# A minibinder interface on bacterial DNA polymerase subunit beta

The target was a bacterial DNA polymerase subunit beta, possibly a single domain of it: MSRTFRDLSEEEIKKYREALVKREKERKKAVERRFHKAWDLVRKMSKILHEKYHAKEVIVFGSMIDLSCFNEWSDIDIAIVGIPDDLYFKAVAEILSMSEDFDIDIVDVESCSESLKKVIMEKGIRI

The starting design was a 92-residue minibinder: EEEEEEEEEEERKRKFKPAREVVKYYIPKLKNIKRKSSSKMTPKRRKKFERKKRKIKRYIKQFRRRFGVDEEEEEELEELEEELEEIEEELE

This is the structural model for those sequences.
């Protein structure tokens, strides 16, 4: 007795939909864990930048400002204000060494484009 | 007078060293983006590569602006920029 196309198709569609839902749920959980790990790390970076390198402000921007904007490949994006010129690259080098799990972007607000500066100052989160 | 010139040159080289270390940190990470079993990057990985390349160029530009560079240092920075373009060509 041969199986009908309709019966097989309906069972396959149901399994396919269930697999998609499960995969998406697991992906969202992994992204959320990565988001919190990124925030934990950036708070440690902020402490070093303020205390050791005399930053006046440390501002998180980019995809870290909202979990809905964050994904598996999101960078850590930090803007800084007020680090003395002769310490700037030393500070950047130290912060870059703190993680292999994340790509880290550090922007000097005083020397970035006006359009980026506006985004950082309007939407960034000071820490 | 000759001693003063040597002291100024050594101080300038000390300021250049951390900038070089920042660039050297990123270059291996760019090379690691390409997977051995694949000849092409996905659109997402291509965008990530381009953002990281722009970051490195921004750091080089900031160093030139903040500090003067001598001919040897400028040549070194140009070699690093050429290496970035070679890495991009290998990924295409």
């Amino acid at each position: 007795m041969s199986r009908t196309f309709r019966d097989l198709s309906e069972e396959e569609i149901k399994k396919y939909r269930e697999a998609l839902v499960k995969r998406e749920k697991e992906r969202k959980k992994a992204v959320e864990r990565r988001f919190h790990k990124a925030w934990d790390l950036v708070r440690k970076m902020s402490k070093i930048l303020h205390e050791k390198y005399h930053a006046k402000e440390v501002i998180v921007f980019g995809s870290m400002i909202d979990l809905s904007c964050f994904n598996e490949w999101s960078d850590i994006d930090i803007a800084i204000v007020g680090i003395p010129d002769d310490l700037y690259f030393k500070a950047v080098a130290e912060i870059l060494s703190m993680s292999e799990d994340f790509d880290i972007d550090i922007v000097d607000v005083e020397s970035c484009s006006e359009s980026l500066k506006k985004v950082i100052m309007e939407k960034g989160i000071r820490i | 007078e000759e001693e003063e010139e040597e002291e100024e040159e050594e101080e300038r080289k000390r300021k250049f060293k951390p900038a070089r270390e920042v660039v050297k940190y990123y270059i291996p990470k760019l090379k690691n983006i390409k997977r051995k079993s694949s000849s092409k990057m996905t659109p997402k990985r291509r965008k990530k590569f381009e953002r990281k390349k722009r970051k490195i160029k921004r750091y080089i530009k900031q160093f030139r602006r903040r500090f003067g560079v001598d001919e040897e240092e400028e040549e070194e920075l140009e070699e690093l920029e050429e290496e970035l373009e070679e890495i991009e060509e290998e990924l295409e």

The site on the target comprised a helical face bearing Tyr88, Phe89, Val92 and Leu96, a strand running from Ile104 to Asp108, and an acidic patch of Asp75, Asp77, Asp103 and Asp105 near Trp73.

All structures were computed, and every statement about binding is a prediction from a modelled interface rather than a measurement. Each mutant was made from and compared with the incumbent, the best design so far, and its substitutions were carried forward only where stated. Substitutions always refer to the binder.

## The helical face and its surroundings

Y26L/Y59H was expected to bind about as well as the starting design. Neither could be placed reliably on the target, so there were no contacts to compare.

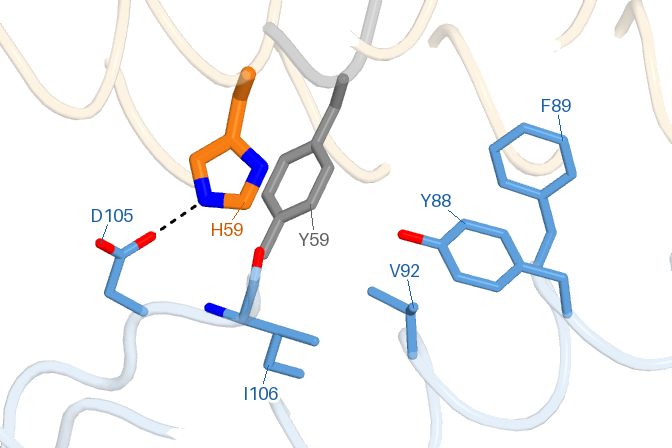
Y59H near target Tyr88, Phe89 and Ile106, with the old side chain in gray, the new one in orange and target residues in blue. Each close-up shows one of several predicted models, with close polar atoms joined by dashes; only those that persist from model to model count as bonds in the text.

The Y25V/K48Y/K52H mutant was expected to be a weaker binder. Its placement was also uncertain, although removing two lysines may have reduced attraction to the acidic site.

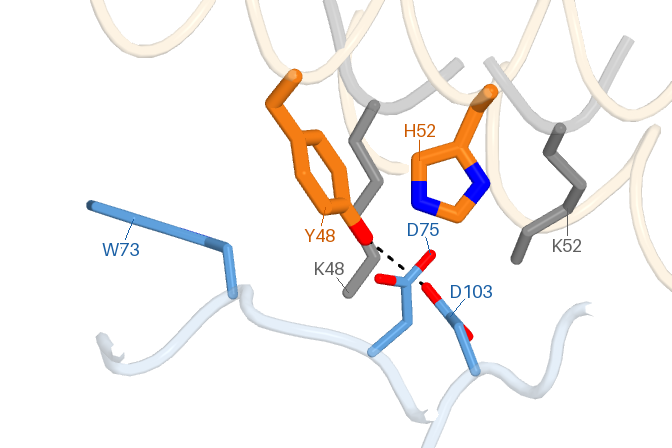
K48Y and K52H beside target Trp73, Asp75 and Asp103.

R51Y/K52I/K55M left expected binding essentially unchanged. Exchanging three positive charges on binder helix 2 for more hydrophobic groups still produced no dependable binding mode.

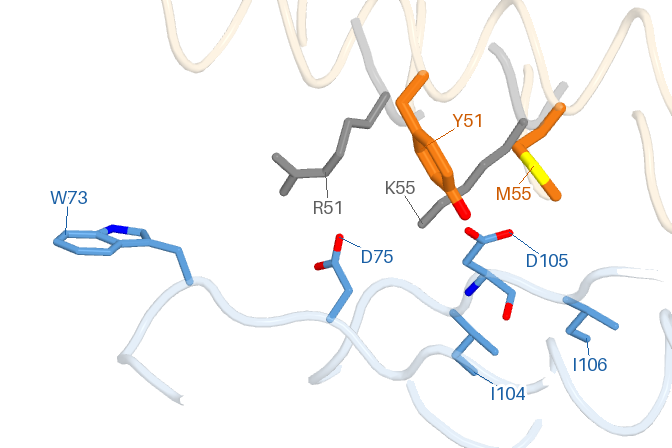
K55M and R51Y with target Trp73, Asp75 and Asp105.

For Y25F/R66I, the prediction was again comparable binding. A defined interface did appear, with binder Phe25 against target Leu96 and binder Ile66 against target Asp85, but it did not displace the incumbent.

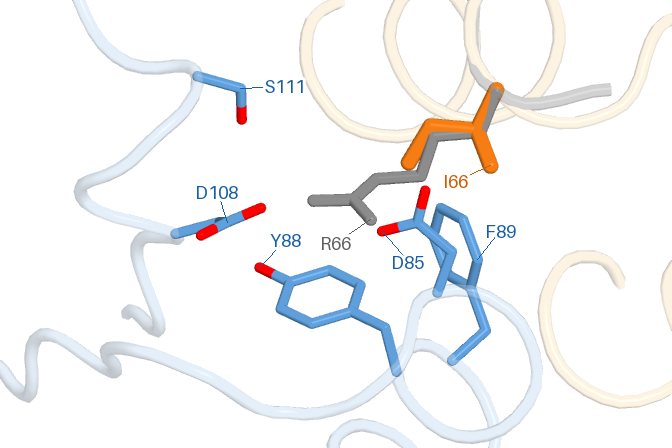
R66I near target Asp85, Tyr88 and Asp108.

P28G/Y59I was expected to be a stronger binder and became the incumbent. Unlike its parent, it settled into a defined position, with binder Ile59 against the ring of target Phe89. Binder Gly28 made no lasting contact, but removing a proline may have relieved a distortion in helix 1. Either substitution could have been responsible.

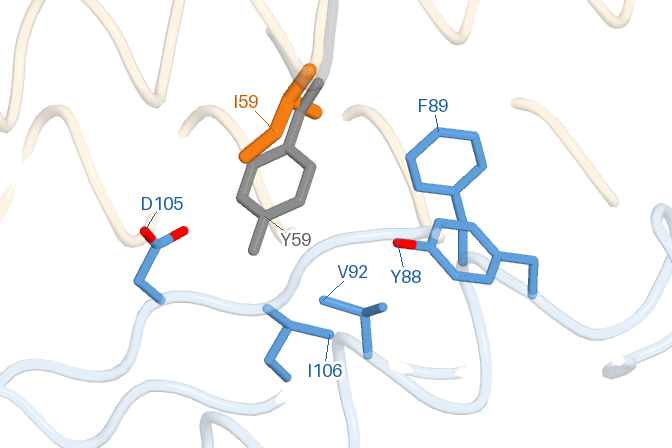
Y59I among target Tyr88, Phe89, Val92 and Ile106.

With P18Y/Y26V, a weaker binder was expected. Binder Pro18 had rested on target Phe89 and Lys90, while binder Tyr26 had touched target Leu96 and hydrogen-bonded to the Ile104 backbone. The mutant lost its defined placement, perhaps because valine could not supply that bond or because tyrosine crowded position 18.

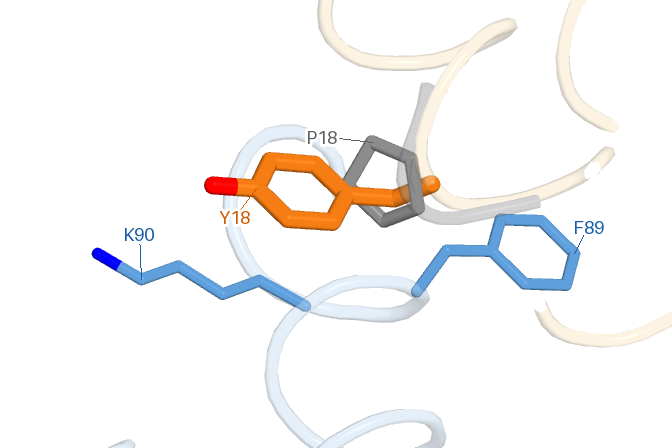
P18Y beside target Phe89 and Lys90.

## The strand and its neighbours

P18D/R51K/I59H gave a design expected to be a stronger binder, and all three substitutions were retained. The binder shifted, and its His59 hydrogen-bonded to target Asp105 where isoleucine had contacted Phe89. Binder Phe16 moved onto target Val92, Ala93 and Leu96 as binder Val22 withdrew. Binder Asp18 only grazed target Phe89, and position 51 lost its salt bridge to target Asp75, so the benefit may have come from the overall rearrangement.

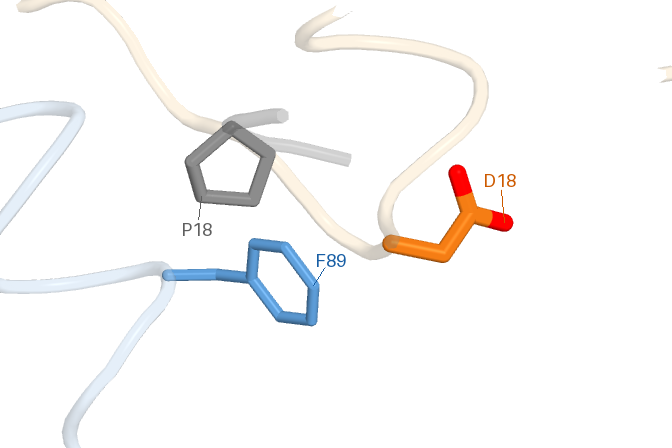
P18D near target Phe89, with the old binder superimposed on the new pose.

K55L/R58H was also expected to be a stronger binder and took over as incumbent. Binder Leu55 gave up the lysine's salt bridges to target Asp75 and Asp77 but stayed against Asp105. Binder Arg58 had paired with target Asp105 and touched Leu116, whereas histidine lay against Val107, Asp108 and Ser111 and hydrogen-bonded to the Asp108 backbone.

The binder shifted again: its Phe16 left the helical face, while its Lys15 met target Asp86 and its Asp18 met target Phe89 and Lys90. The shorter side chains plausibly allowed a closer fit along the strand.

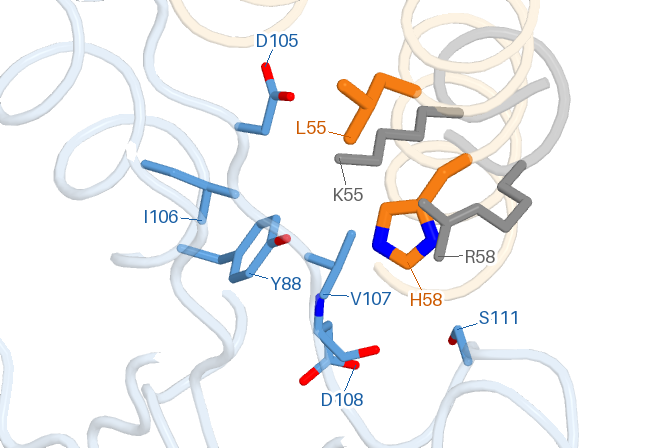
R58H and K55L with target Asp105, Val107, Asp108 and Ser111, with the old binder superimposed on the new pose.

Y25D/Y26D/F67W was expected to be a much weaker binder. Both binder tyrosines had contacted target Leu96 and hydrogen-bonded to the strand backbone, and binder Phe67 had lain against target Asp85, Asp86 and Phe89. No reliable binding mode survived. The aspartates were probably too short and were repelled by the acidic patch, while the tryptophan's effect could not be separated.

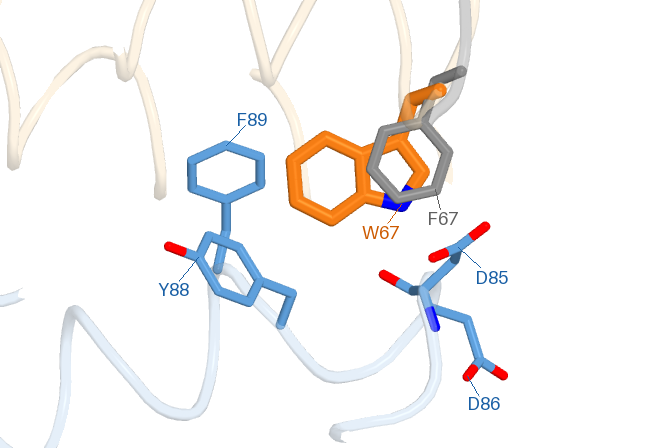
F67W near target Asp85, Asp86 and Phe89, with the mutant superimposed on the earlier pose.

A much weaker binder was likewise expected from A19Y/Y25D/K51R, which could not be positioned with confidence. In the incumbent, binder Ala19 sat against target Phe89, and binder Lys51 formed salt bridges with target Asp75, Asp77 and Asp105. Arginine preserved the charge, so crowding at position 19 or the loss of binder Tyr25 seemed likelier causes.

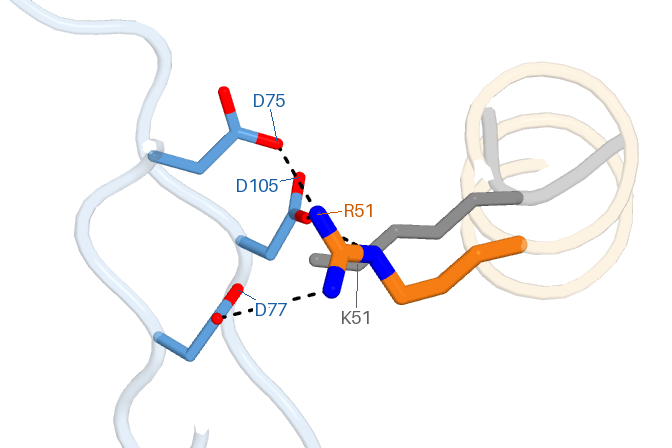
K51R beside target Asp75, Asp77 and Asp105.

The D18V/Y25W/H59Y mutant was expected to be a far weaker binder. Binder Tyr59 kept the histidine's bond to the target Ile106 backbone and added contact with Val92. However, binder Val18 lost target Lys90, binder Trp25 lacked the bond to target Ile104, and binder Tyr26 lost its bond to target Ile106. The larger rings may have disturbed hydrogen bonding along the strand.

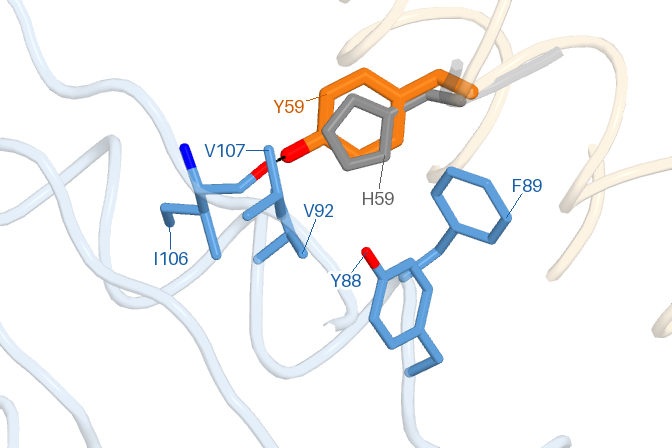
H59Y among target Tyr88, Phe89, Val92 and Ile106.

## The acidic flanks

L55S/R66K was expected to be neither a stronger nor a weaker binder. Binder Ser55 replaced the leucine's packing against target Asp105 with a hydrogen bond, and binder Lys66 preserved the arginine's salt bridges to target Asp85 and Asp108. Gains and losses elsewhere apparently balanced.

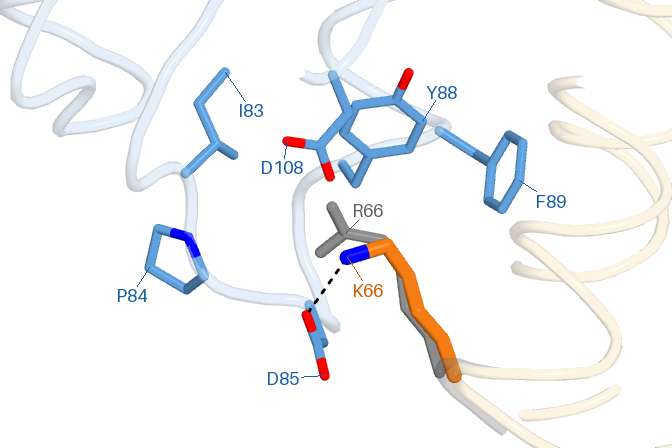
R66K with target Asp85, Tyr88 and Asp108.

Y26H/Q62Y was predicted to be a weaker binder. Binder His26 only brushed the target, losing the tyrosine's bonds to the Ile104 and Ile106 backbone. Binder Tyr62 bonded to target Asp85 in place of the glutamine's partners, Asp108 and Ser111. Either change could have loosened the hold on the strand.

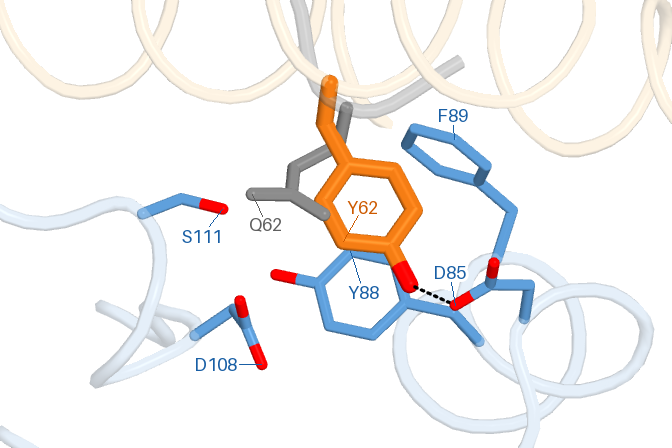
Q62Y near target Asp85, Phe89, Asp108 and Ser111.

For K51R/K52E/F63K, the expectation was a much weaker binder. Both lysines' salt bridges to the acidic patch vanished, leaving binder Arg51 with only a glancing contact at target Ser97. Binder position 63 also lost its contact with target Phe89. Reversing a charge opposite aspartates and putting a charge in a hydrophobic contact were both plausible causes.

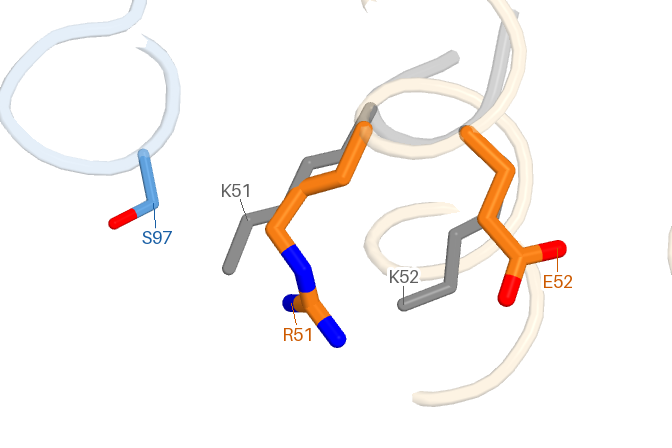
K51R and K52E with target Ser97, with the old binder superimposed on the new pose.

D18L/K51L was expected to match the incumbent closely. Binder Leu18 contacted target Phe89 and Lys90 as aspartate had, while binder Leu51 gave up the lysine's salt bridges. Those bridges were perhaps dispensable with binder Lys52 nearby, or were offset by the more hydrophobic residue 18.

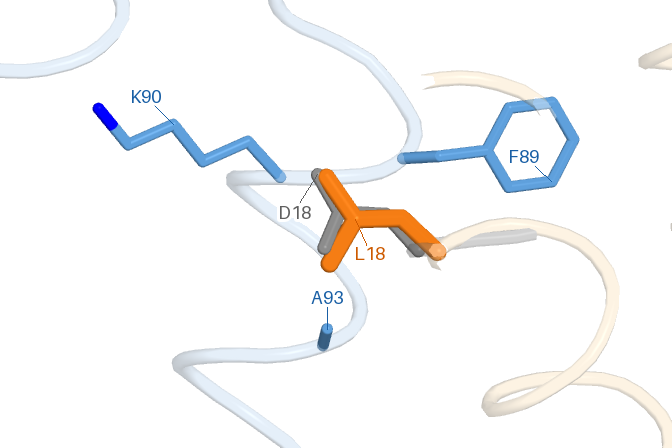
D18L beside target Phe89, Lys90 and Ala93.

## Between the helical face and the strand

E21Q/Y25F was expected to be a weaker binder. Binder residue 21 scarcely reached target Ala93 in either form. Binder Phe25 remained on target Leu96 but lacked the hydroxyl that had bonded to the Ile104 backbone. That bond was the likeliest explanation, although the substitution was not tested alone.

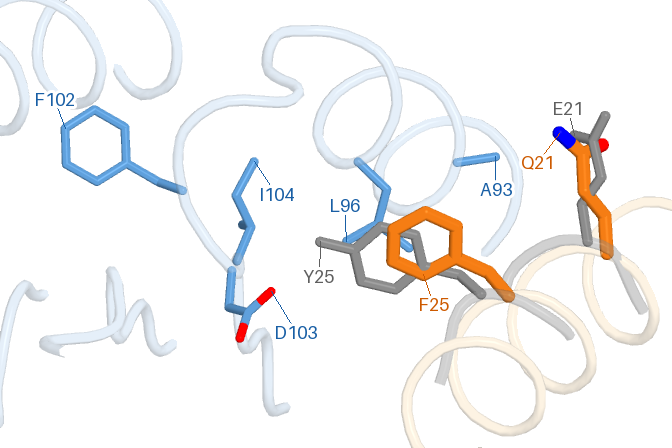
Y25F and E21Q with target Ala93, Leu96 and Ile104.

Combining Y25W/F67A gave a design expected to be a far weaker binder. Tryptophan again kept contact with target Leu96 without bonding to Ile104, and binder Ala67 no longer reached target Asp85, Asp86 or Phe89. Two separate anchors thus appeared to have been weakened together.

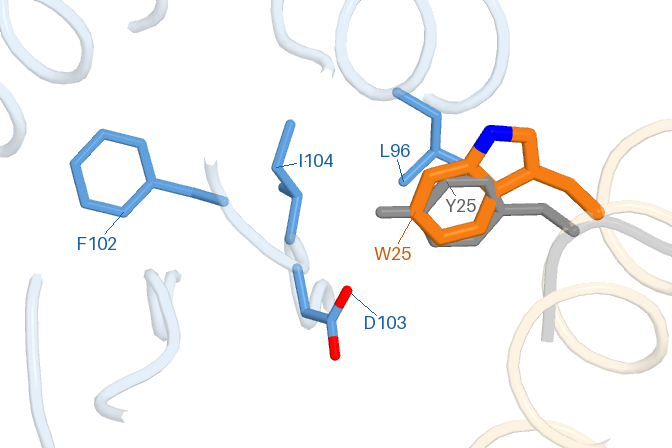
Y25W near target Leu96, Phe102 and Ile104.

D18N/V22I/Y26R, too, was expected to be a much weaker binder. Binder Arg26 gained a salt bridge to target Asp105 and kept the bond to Ile104, but lost that to Ile106. Binder Ile22 lost target Val92, binder Asn18 made little contact, and binder Tyr25 left target Leu96. The added charge pair apparently could not compensate for the poorer fit.

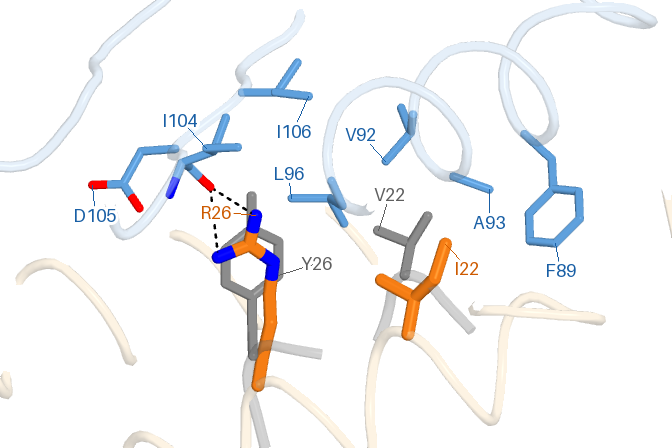
V22I and Y26R with target Val92, Leu96, Asp105 and Ile106.

## The edges of the site

K15R/K44R/Q62N was expected to be a stronger binder and was carried forward. Binder Arg44 lay against target Trp73, where lysine had made no consistent contact, possibly because a flat guanidinium group suits an aromatic ring. Binder Asn62 kept the hydrogen bonds to target Asp108 and Ser111 with a shorter side chain, while binder Arg15 touched target Asp86 more lightly than lysine had. Their individual contributions were not resolved.

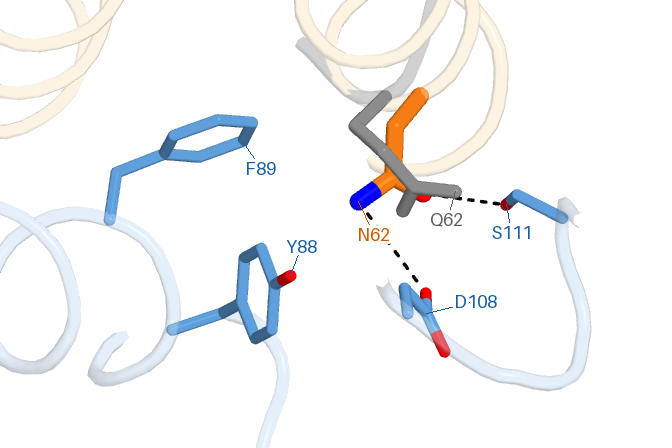
Q62N among target Tyr88, Phe89, Asp108 and Ser111.

## The whole interface

The best design carried K15R/P18D/P28G/K44R/R51K/K55L/R58H/Y59H/Q62N and was expected to be a much stronger binder than the start. Its sequence was: EEEEEEEEEEERKRRFKDAREVVKYYIGKLKNIKRKSSSKMTPRRRKKFEKKKRLIKHHIKNFRRRFGVDEEEEEELEELEEELEEIEEELE

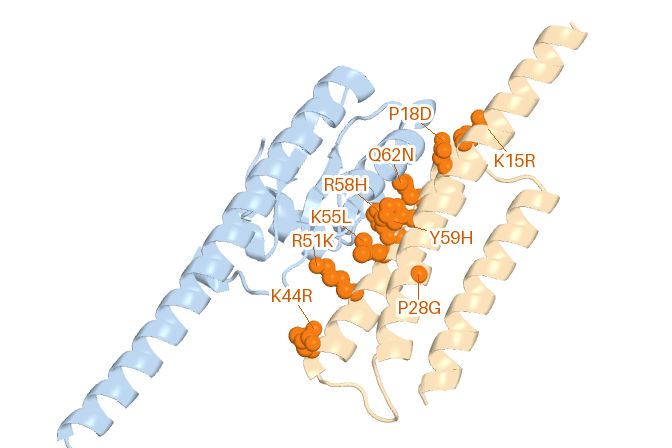
The final complex, with the target in pale blue, the binder in pale orange and side chains that differ from the start as orange spheres.

Because substitutions always came in groups, preferences at single positions remained inferences. The predictions favored a binder that covered the target's helical face with hydrophobic side chains (Ala19, Val22, Phe63 and Phe67) and hydrogen-bonded to the strand backbone through polar rings (Tyr25, Tyr26, His58 and His59). An amide at binder position 62 suited target Asp108 and Ser111. Positive charges at binder positions 29, 48, 52 and 66 complemented the target's aspartates, and binder Arg44 met target Trp73. Binder positions 18, 51 and 55 tolerated some variation.

The predictions disfavored mutants that replaced either anchoring tyrosine in the established interface, even conservatively, as well as those that put acidic residues opposite the acidic patch or removed the binder's phenylalanines from target Phe89.